# Nanobody variants against a winged helix-turn-helix regulator

The target is a bacterial winged helix-turn-helix transcriptional regulator.

Target sequence: MNQLFEALAHPTRREILELLKKGSATAGQIADRFDVSKPTMSAHFAKLRDAGLIHADKQGTSIVYSLNLSLLEEVLMAFMGRMGIAPEEKVGP

Starting nanobody, numbered sequentially along the chain: QWQLVESGGGLVQAGGSLRLSCTASGFSVSDYIQGWYRQTAGNEREWVAFIGNVGNTGYADSVKGRFTISRDNAKNTVYLQMNSLKPEDTAVYYCATIKVTLGEPNIIAYYWGQGTPVTVSS

Computed backbone of the complex, before any changes:
């Protein structure tokens, strides 16, 4: 659980996950969306992968990442269930 | 605009069953996490069950084995089947849509229905 929360703590990693909600993407496609170094992006991918939040599929010289949506949802719901969250009123839009 | 309308609440004898419905408008229930919560007077809302985007489910320990959450995408409706009801299940039941937006400061947003009361008599 701590590894999962640590993986979600960085705003760049959350943005990577949000991008992957729309579909899988190569490491290059993801990195092009951010103004950070390649080693920094690789470290972000590693933290997300080690937490199980993304899957890597190596296709030749490219790595394709996809989101583990069911794990993300289960972690978020378990966290909210434990904390006894008081509801914030939202009536959309 | 987004709306959630609960129905199916009422008075039921202990040991009985009830099915709650939650019909959404303005969005598709398959796009977000859907949940059921319940609340008694003077207490915070208690999580009961959720169903996620891929059909994964979870339940509070107090209802496991008795309650089942399900979803009908064609009717844009979420259900809570409540079996073996006990007087302690008496509460106002709320359905909720849970929007997760990881790139924003408020990662979790709840959208609530108006609630449907359930009374379980002994």
């Amino acid at each position: 659980m701590n590894q999962l929360f640590e993986a979600l703590a960085h705003p760049t990693r959350r943005e990577i996950l949000e991008l992957l909600k729309k579909g899988s993407a190569t490491a290059g496609q993801i990195a092009d969306r951010f103004d950070v170094s390649k080693p920094t992006m690789s470290a972000h991918f590693a933290k997300l992968r080690d937490a199980g939040l993304i899957h890597a599929d190596k296709q030749g010289t490219s790595i394709v990442y996809s989101l583990n949506l069911s794990l993300l949802e289960e972690v978020l719901m378990a966290f909210m269930g434990r904390m006894g969250i008081a509801p914030e009123e939202k009536v959309g839009p | 605009q987004w709306q959630l309308v609960e129905s199916g609440g009422g008075l039921v004898q202990a040991g009985g069953s009830l099915r709650l419905s939650c019909t959404a408008s303005g969005f598709s229930v398959s796009d977000y996490i859907q949940g059921w919560y319940r609340q008694t007077a003077g207490n915070e809302r208690e999580w009961v069950a959720f169903i996620g985007n891929v059909g994964n489910t979870g339940y509070a320990d107090s209802v496991k084995g008795r309650f089942t959450i399900s979803r009908d995408n064609a009717k844009n409706t979420v259900y809570l089947q409540m079996n073996s009801l006990k007087p302690e299940d008496t509460a106002v039941y709320y359905c909720a849509t849970i929007k997760v937006t990881l790139g924003e400061p408020n990662i979790i947003a709840y959208y609530w229905g108006q609630g449907t009361p359930v009374t379980v008599s002994s």

All structures and binding outcomes here are predictions, with no experimental measurements behind them.

1. V54W, in the binder's CDR2, is predicted to destabilize the complex. The swap replaces a small branched side chain with a bulky aromatic one. Neither version can be placed reliably on the target, so contacts cannot explain the result. The starting design remains the parent sequence.

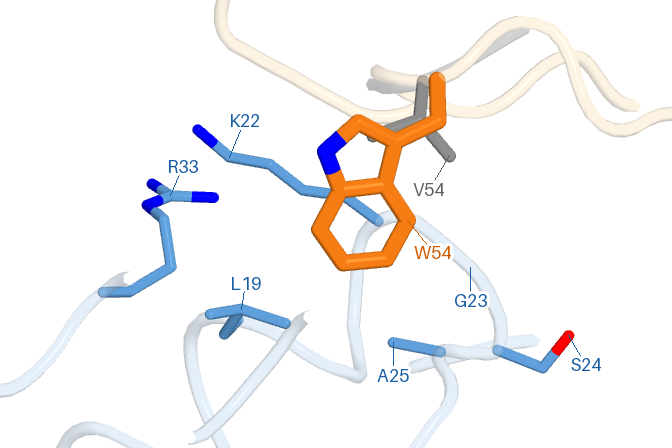
V54W with the old binder laid onto the new pose, showing the old side chain in gray, the new one in orange and target residues, including Leu19, Lys22 and Arg33, in blue. Dashes in these pictures mark polar contacts in a single prediction; the text follows the consensus of the predictions, so the two can differ.

2. L102E, in CDR3, is expected to reduce affinity and is dropped. A negative charge takes the place of a hydrophobic side chain. The position may favor nonpolar chemistry, but the binding geometry is uncertain both before and after the swap.

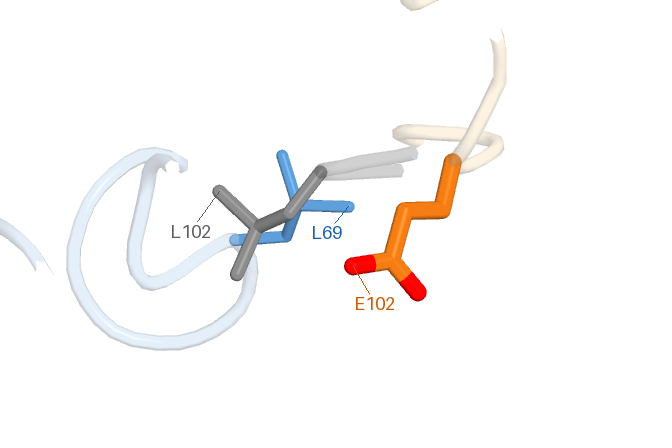
L102E and target Leu69, with the old binder superimposed on the new pose.

3. L102I is a predicted loss, and the parent sequence keeps Leu102. Isoleucine matches leucine in size and hydrophobicity but branches closer to the backbone. Shape may therefore matter here too, although there is still no dependable pose to check this against.

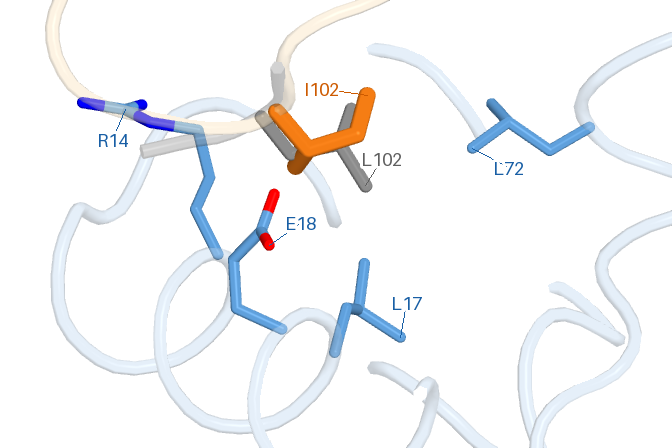
L102I with target Arg14, Leu17, Glu18 and Leu72.

4. N53T, in CDR2, is predicted to stabilize the complex and enters the parent sequence. The nanobody now has a well-defined pose, in which Thr53 rests against target Glu73 and hydrogen bonds to it through both side chain and backbone. A short hydroxyl-bearing residue plausibly suits this helical site because it lets the carboxylate approach the loop's main chain.

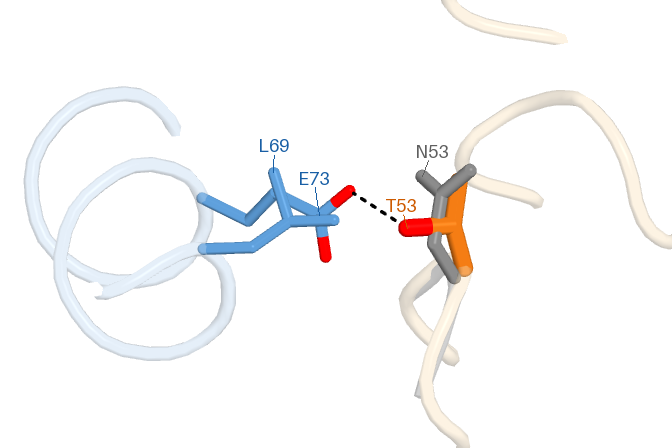
N53T with target Leu69 and Glu73.

5. I98Q, in CDR3, is predicted to be tolerated but is not carried forward. Isoleucine and glutamine both lie against target Met77. The methylene groups of glutamine may supply enough nonpolar surface to preserve that contact, while its amide finds no hydrogen-bond partner on the target.

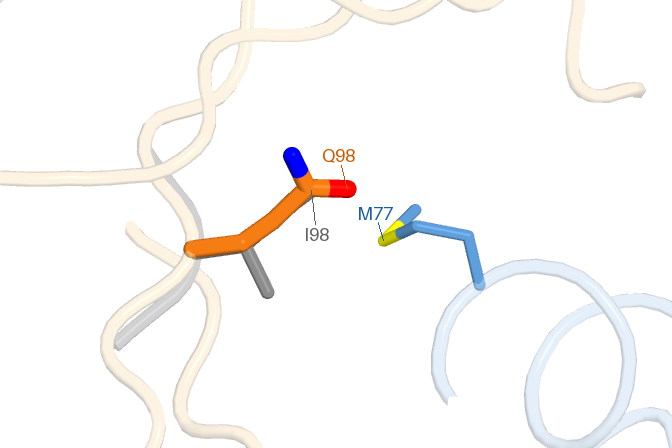
I98Q with target Met77.

6. T53R is predicted to be damaging, so Thr53 stays. The parent's hydrogen bonds to target Glu73 give way to an uncertain pose. Arginine might seem a natural partner for glutamate, but the site appears to depend more on threonine's compact geometry than on opposite charge.

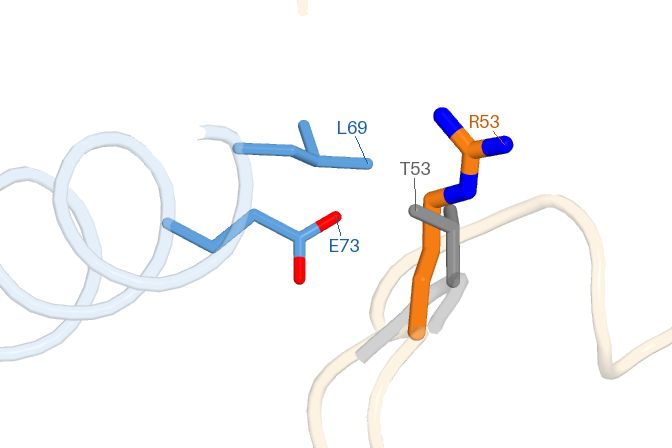
T53R with target Leu69 and Glu73.

7. G58L, in CDR2, is expected to enhance affinity and is adopted. Glycine has no lasting contact with the target, whereas leucine reaches target Met77, a good hydrophobic match. Binder framework residues Tyr37, Glu44 and Trp47 also gain contacts with target Ala86, Ile85 and Gly81, respectively. Meanwhile binder Phe50 leaves target Glu74, and binder Asn56 loses its packing and hydrogen bond with target Ser70. The benefit may come from this wider resettling.

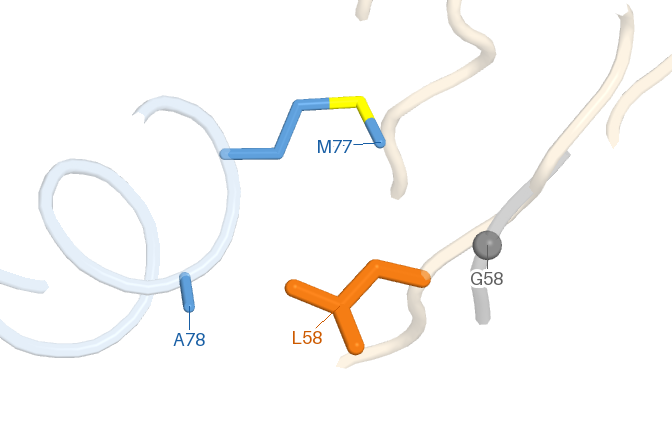
G58L with target Met77 and Ala78.

8. Y110S, in CDR3, leaves predicted affinity about the same, and Tyr110 is retained. Tyrosine covers target Met80, Ala86 and Pro87. Serine keeps the Pro87 contact, hydrogen bonds to the target backbone at Pro87 and Glu88, and pairs its main chain with target Glu88 and Lys90. Binder Trp2 and Ile108 gain packing, but binder Glu44 and Trp47 release target Ile85 and Gly84. These changes seem to cancel.

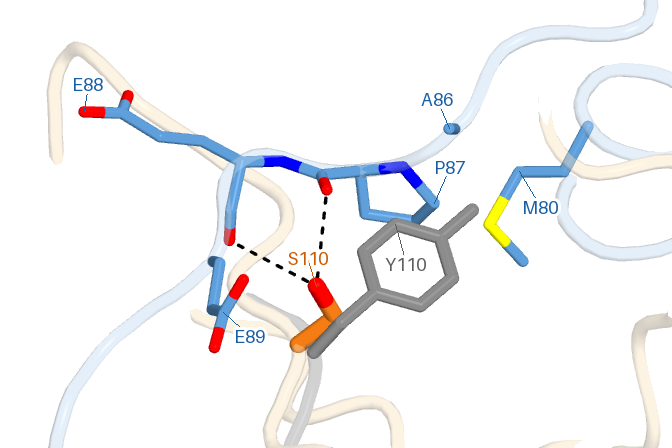
Y110S with target Met80, Ala86, Pro87, Glu88 and Glu89.

9. V54T is predicted to be neutral and is set aside. Valine sits against target Ser70, while the similarly shaped threonine hydrogen bonds to it and touches target Leu69. Binder Tyr111 loses contact with target Gly92. The new hydrogen bond may only repay the cost of stripping water from the hydroxyl.

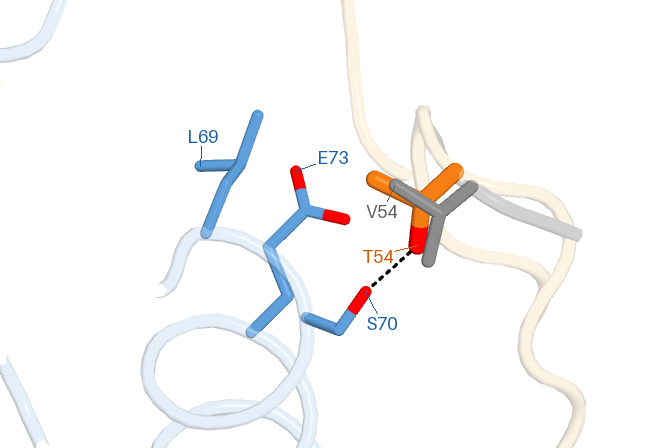
V54T with target Leu69, Ser70 and Glu73.

10. T101K, in CDR3, brings no clear predicted change, so the parent sequence stands. Threonine only grazes target Glu18 and Lys21, and lysine brushes Glu18 without forming a salt bridge. This side chain is probably too peripheral for the added charge to matter.

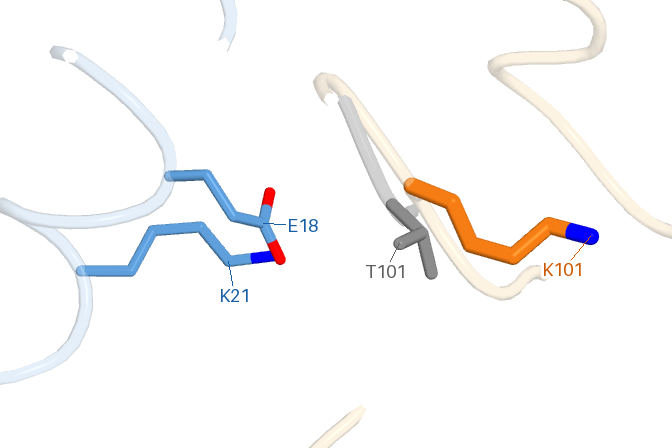
T101K with target Glu18 and Lys21.

11. Y110H is predicted to be tolerated and is not adopted. The smaller ring keeps target Pro87 but gives up Met80 and Ala86. A main-chain hydrogen bond forms with target Lys90, and binder Val54 reaches target Leu69. As in round 8, other contacts may offset the lost packing.

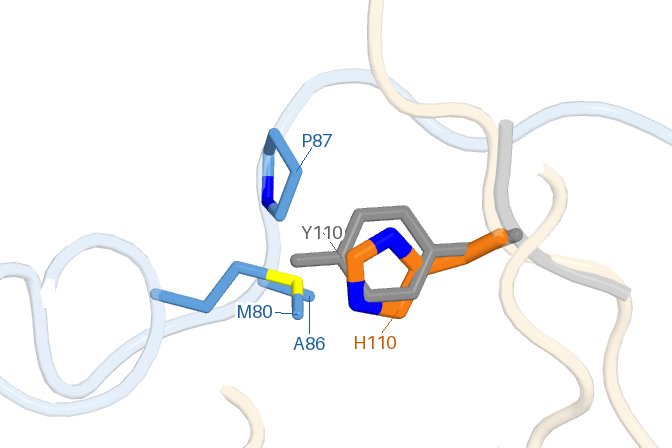
Y110H with target Met80, Ala86 and Pro87.

12. L58A is expected to leave affinity essentially unchanged, and Leu58 stays. Alanine makes only glancing contact with target Met77, so leucine's fuller packing seems dispensable. The predicted gain in round 7 may owe more to replacing flexible glycine than to adding a large hydrophobic group.

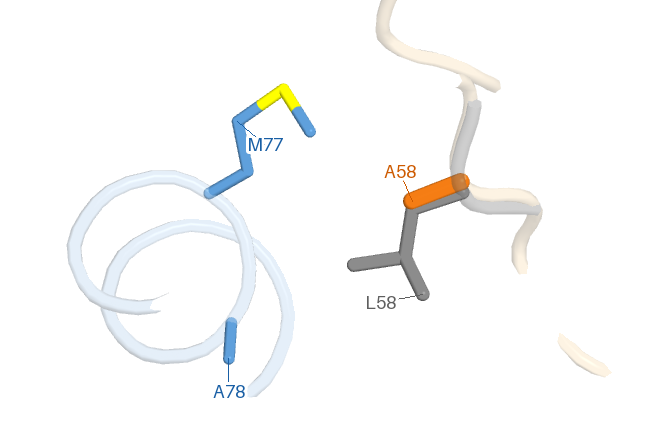
L58A with target Met77 and Ala78.

13. Y110F gives neither a predicted gain nor a loss, and the parent sequence is kept. Without the hydroxyl, the ring still meets target Met80 and Pro87 but no longer Ala86. Binder Val54 picks up target Leu69, while binder Trp47 loses its packing and backbone hydrogen bond with target Gly84. The tyrosine hydroxyl appears unnecessary.

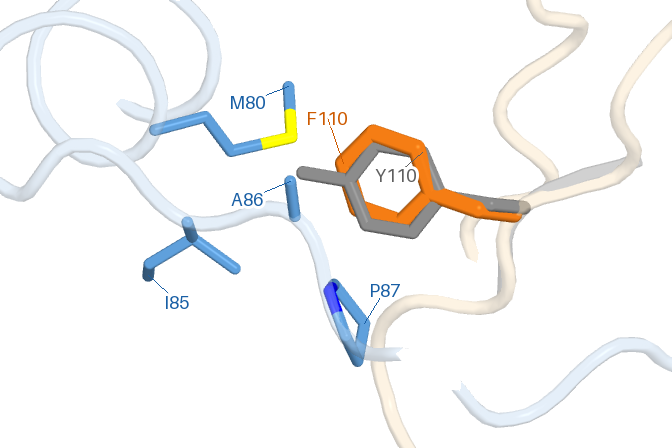
Y110F with target Met80, Ile85, Ala86 and Pro87.

14. G103L, in CDR3, is predicted to destabilize the complex and is discarded. Glycine scarcely reaches target Glu15 and Glu18, whereas leucine presses against both. A nonpolar group may shield these carboxylates from water without offering them a partner, or the loop may need glycine's backbone freedom.

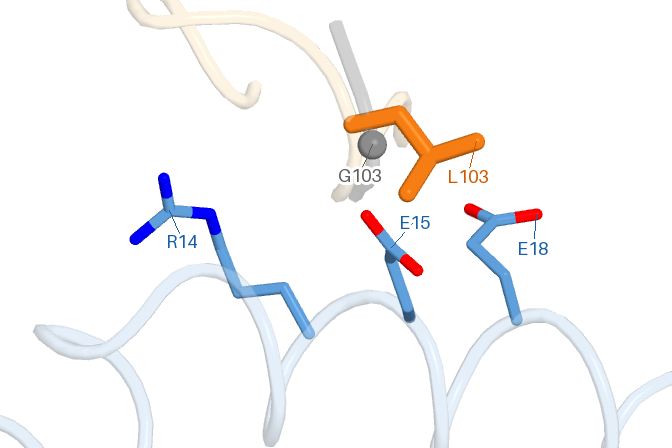
G103L with target Arg14, Glu15 and Glu18.

15. I108V, in CDR3, is neutral in the prediction, and Ile108 remains. Both branched hydrophobic residues contact target Met80, which suggests that the extra carbon of isoleucine contributes little.

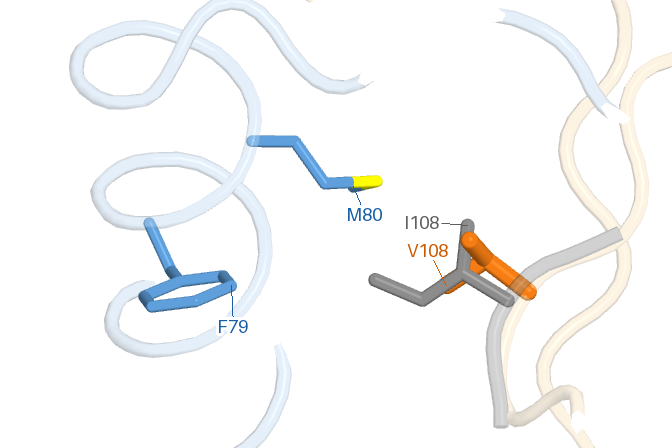
I108V with target Phe79 and Met80.

16. N106I, in CDR3, is predicted to be advantageous and joins the parent sequence. Asparagine has no persistent partner on the target, but isoleucine lies against target Arg14, whose long side chain offers nonpolar surface as well as charge. The backbone of binder Gly103 now hydrogen bonds to the same arginine, and binder Ile33 and Val54 gain contacts with target Met80 and Leu69, respectively. The swap may help seat CDR3 around the arginine.

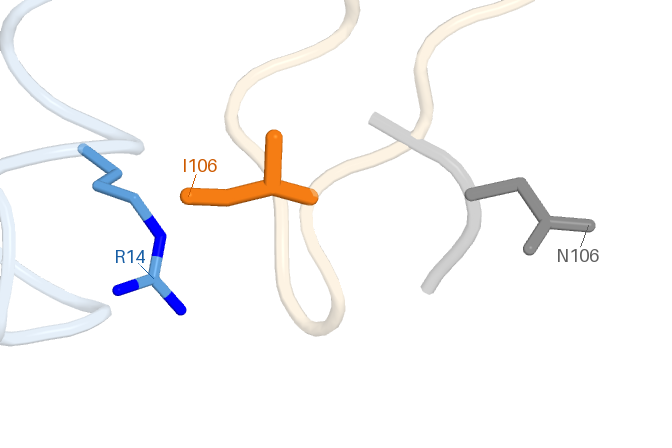
N106I and target Arg14, with the old binder superimposed on the new pose.

17. L102W is expected to reduce affinity, so Leu102 is kept. Leucine nestles among target Arg14, Leu17, Glu18 and Leu72. Tryptophan preserves the backbone hydrogen bonds to Arg14 and Glu18, but trades packing against Leu17 and Glu18 for target Leu8 and Leu76. Binder Ile108 also loses target Phe79. Together with rounds 2 and 3, this suggests a pocket that fits leucine's particular size and shape.

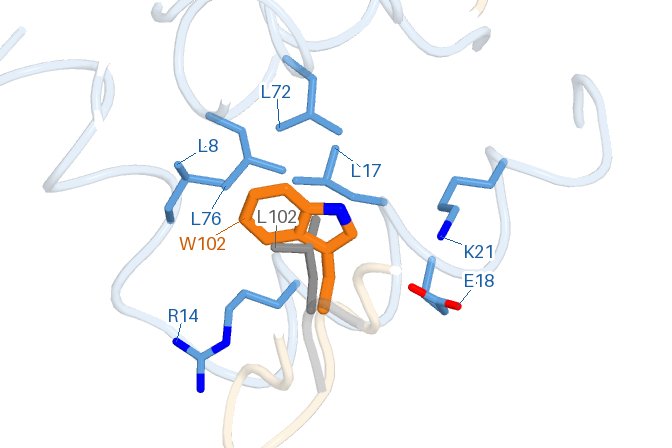
L102W with target residues including Leu8, Arg14, Leu17, Glu18, Leu72 and Leu76.

18. V54A is predicted to be tolerated, leaving the parent sequence unchanged. Alanine loses target Leu69, keeps Ser70 and adds a backbone hydrogen bond to Glu73. Binder Asn56 gains a hydrogen bond to target Ser70, while binder Trp2 and Ile33 lose target Pro93 and Met80. The small residues tried here appear interchangeable.

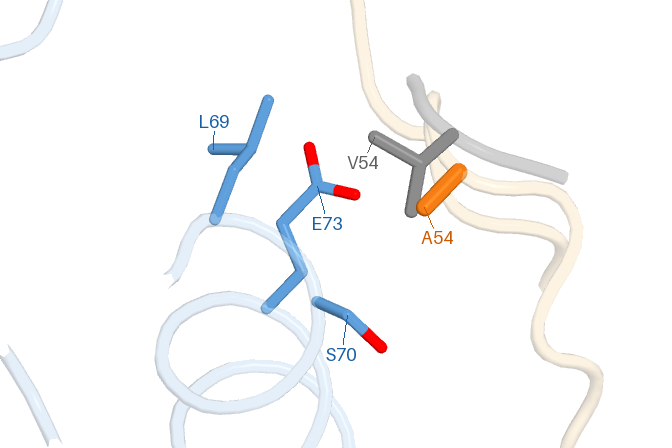
V54A with target Leu69, Ser70 and Glu73.

The best design is N53T+G58L+N106I, which has a confidently modelled interface and represents a large predicted gain over the start.

Final sequence: QWQLVESGGGLVQAGGSLRLSCTASGFSVSDYIQGWYRQTAGNEREWVAFIGTVGNTLYADSVKGRFTISRDNAKNTVYLQMNSLKPEDTAVYYCATIKVTLGEPIIIAYYWGQGTPVTVSS

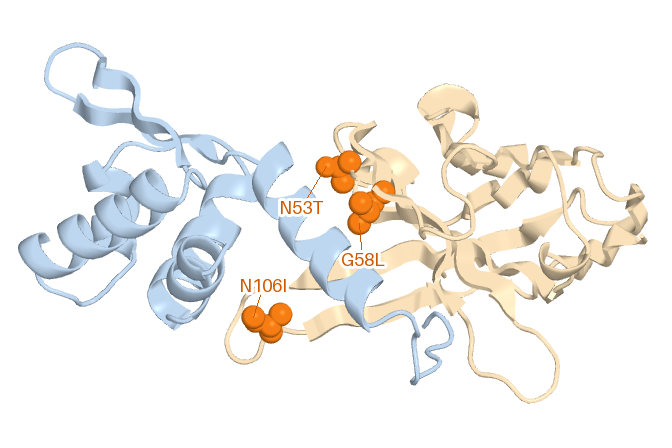
The whole final complex, with the target in pale blue, the binder in pale orange and the side chains of N53T+G58L+N106I as orange spheres.

The predictions favor a binder that combines close polar contacts with hydrophobic packing along the target's helices. In CDR2, they favor threonine at position 53, hydrogen bonded to target Glu73. In CDR3, they favor leucine at 102, tucked among target Arg14, Leu17, Glu18 and Leu72. Target Arg14 is further held by the backbone of binder Gly103, a salt bridge from binder Glu104 and the nonpolar side chain of binder Ile106.

Binder Ile33, Phe50, Leu58, Ile98 and Ile108 cover the hydrophobic patch around target Met77 and Met80. At position 58, alanine is predicted to serve about as well as leucine. Framework residues, including Trp2, Tyr37, Trp47 and Trp112, meet the target's C-terminal loop, although no swap tests their importance. The predictions allow latitude elsewhere in the binder: small residues at 54, glutamine at 98, lysine at 101, valine at 108, and serine, histidine or phenylalanine at 110.

They argue against asparagine or arginine at binder position 53, glycine at 58, leucine at 103, and glutamate, isoleucine or tryptophan at 102. Tryptophan at 54 is also disfavored, though it is tested only in a binder whose pose is uncertain. Across the interface, added bulk or extra hydrogen bonds alone do not ensure a predicted gain, and the favored side chains appear to be those that fit the local shape.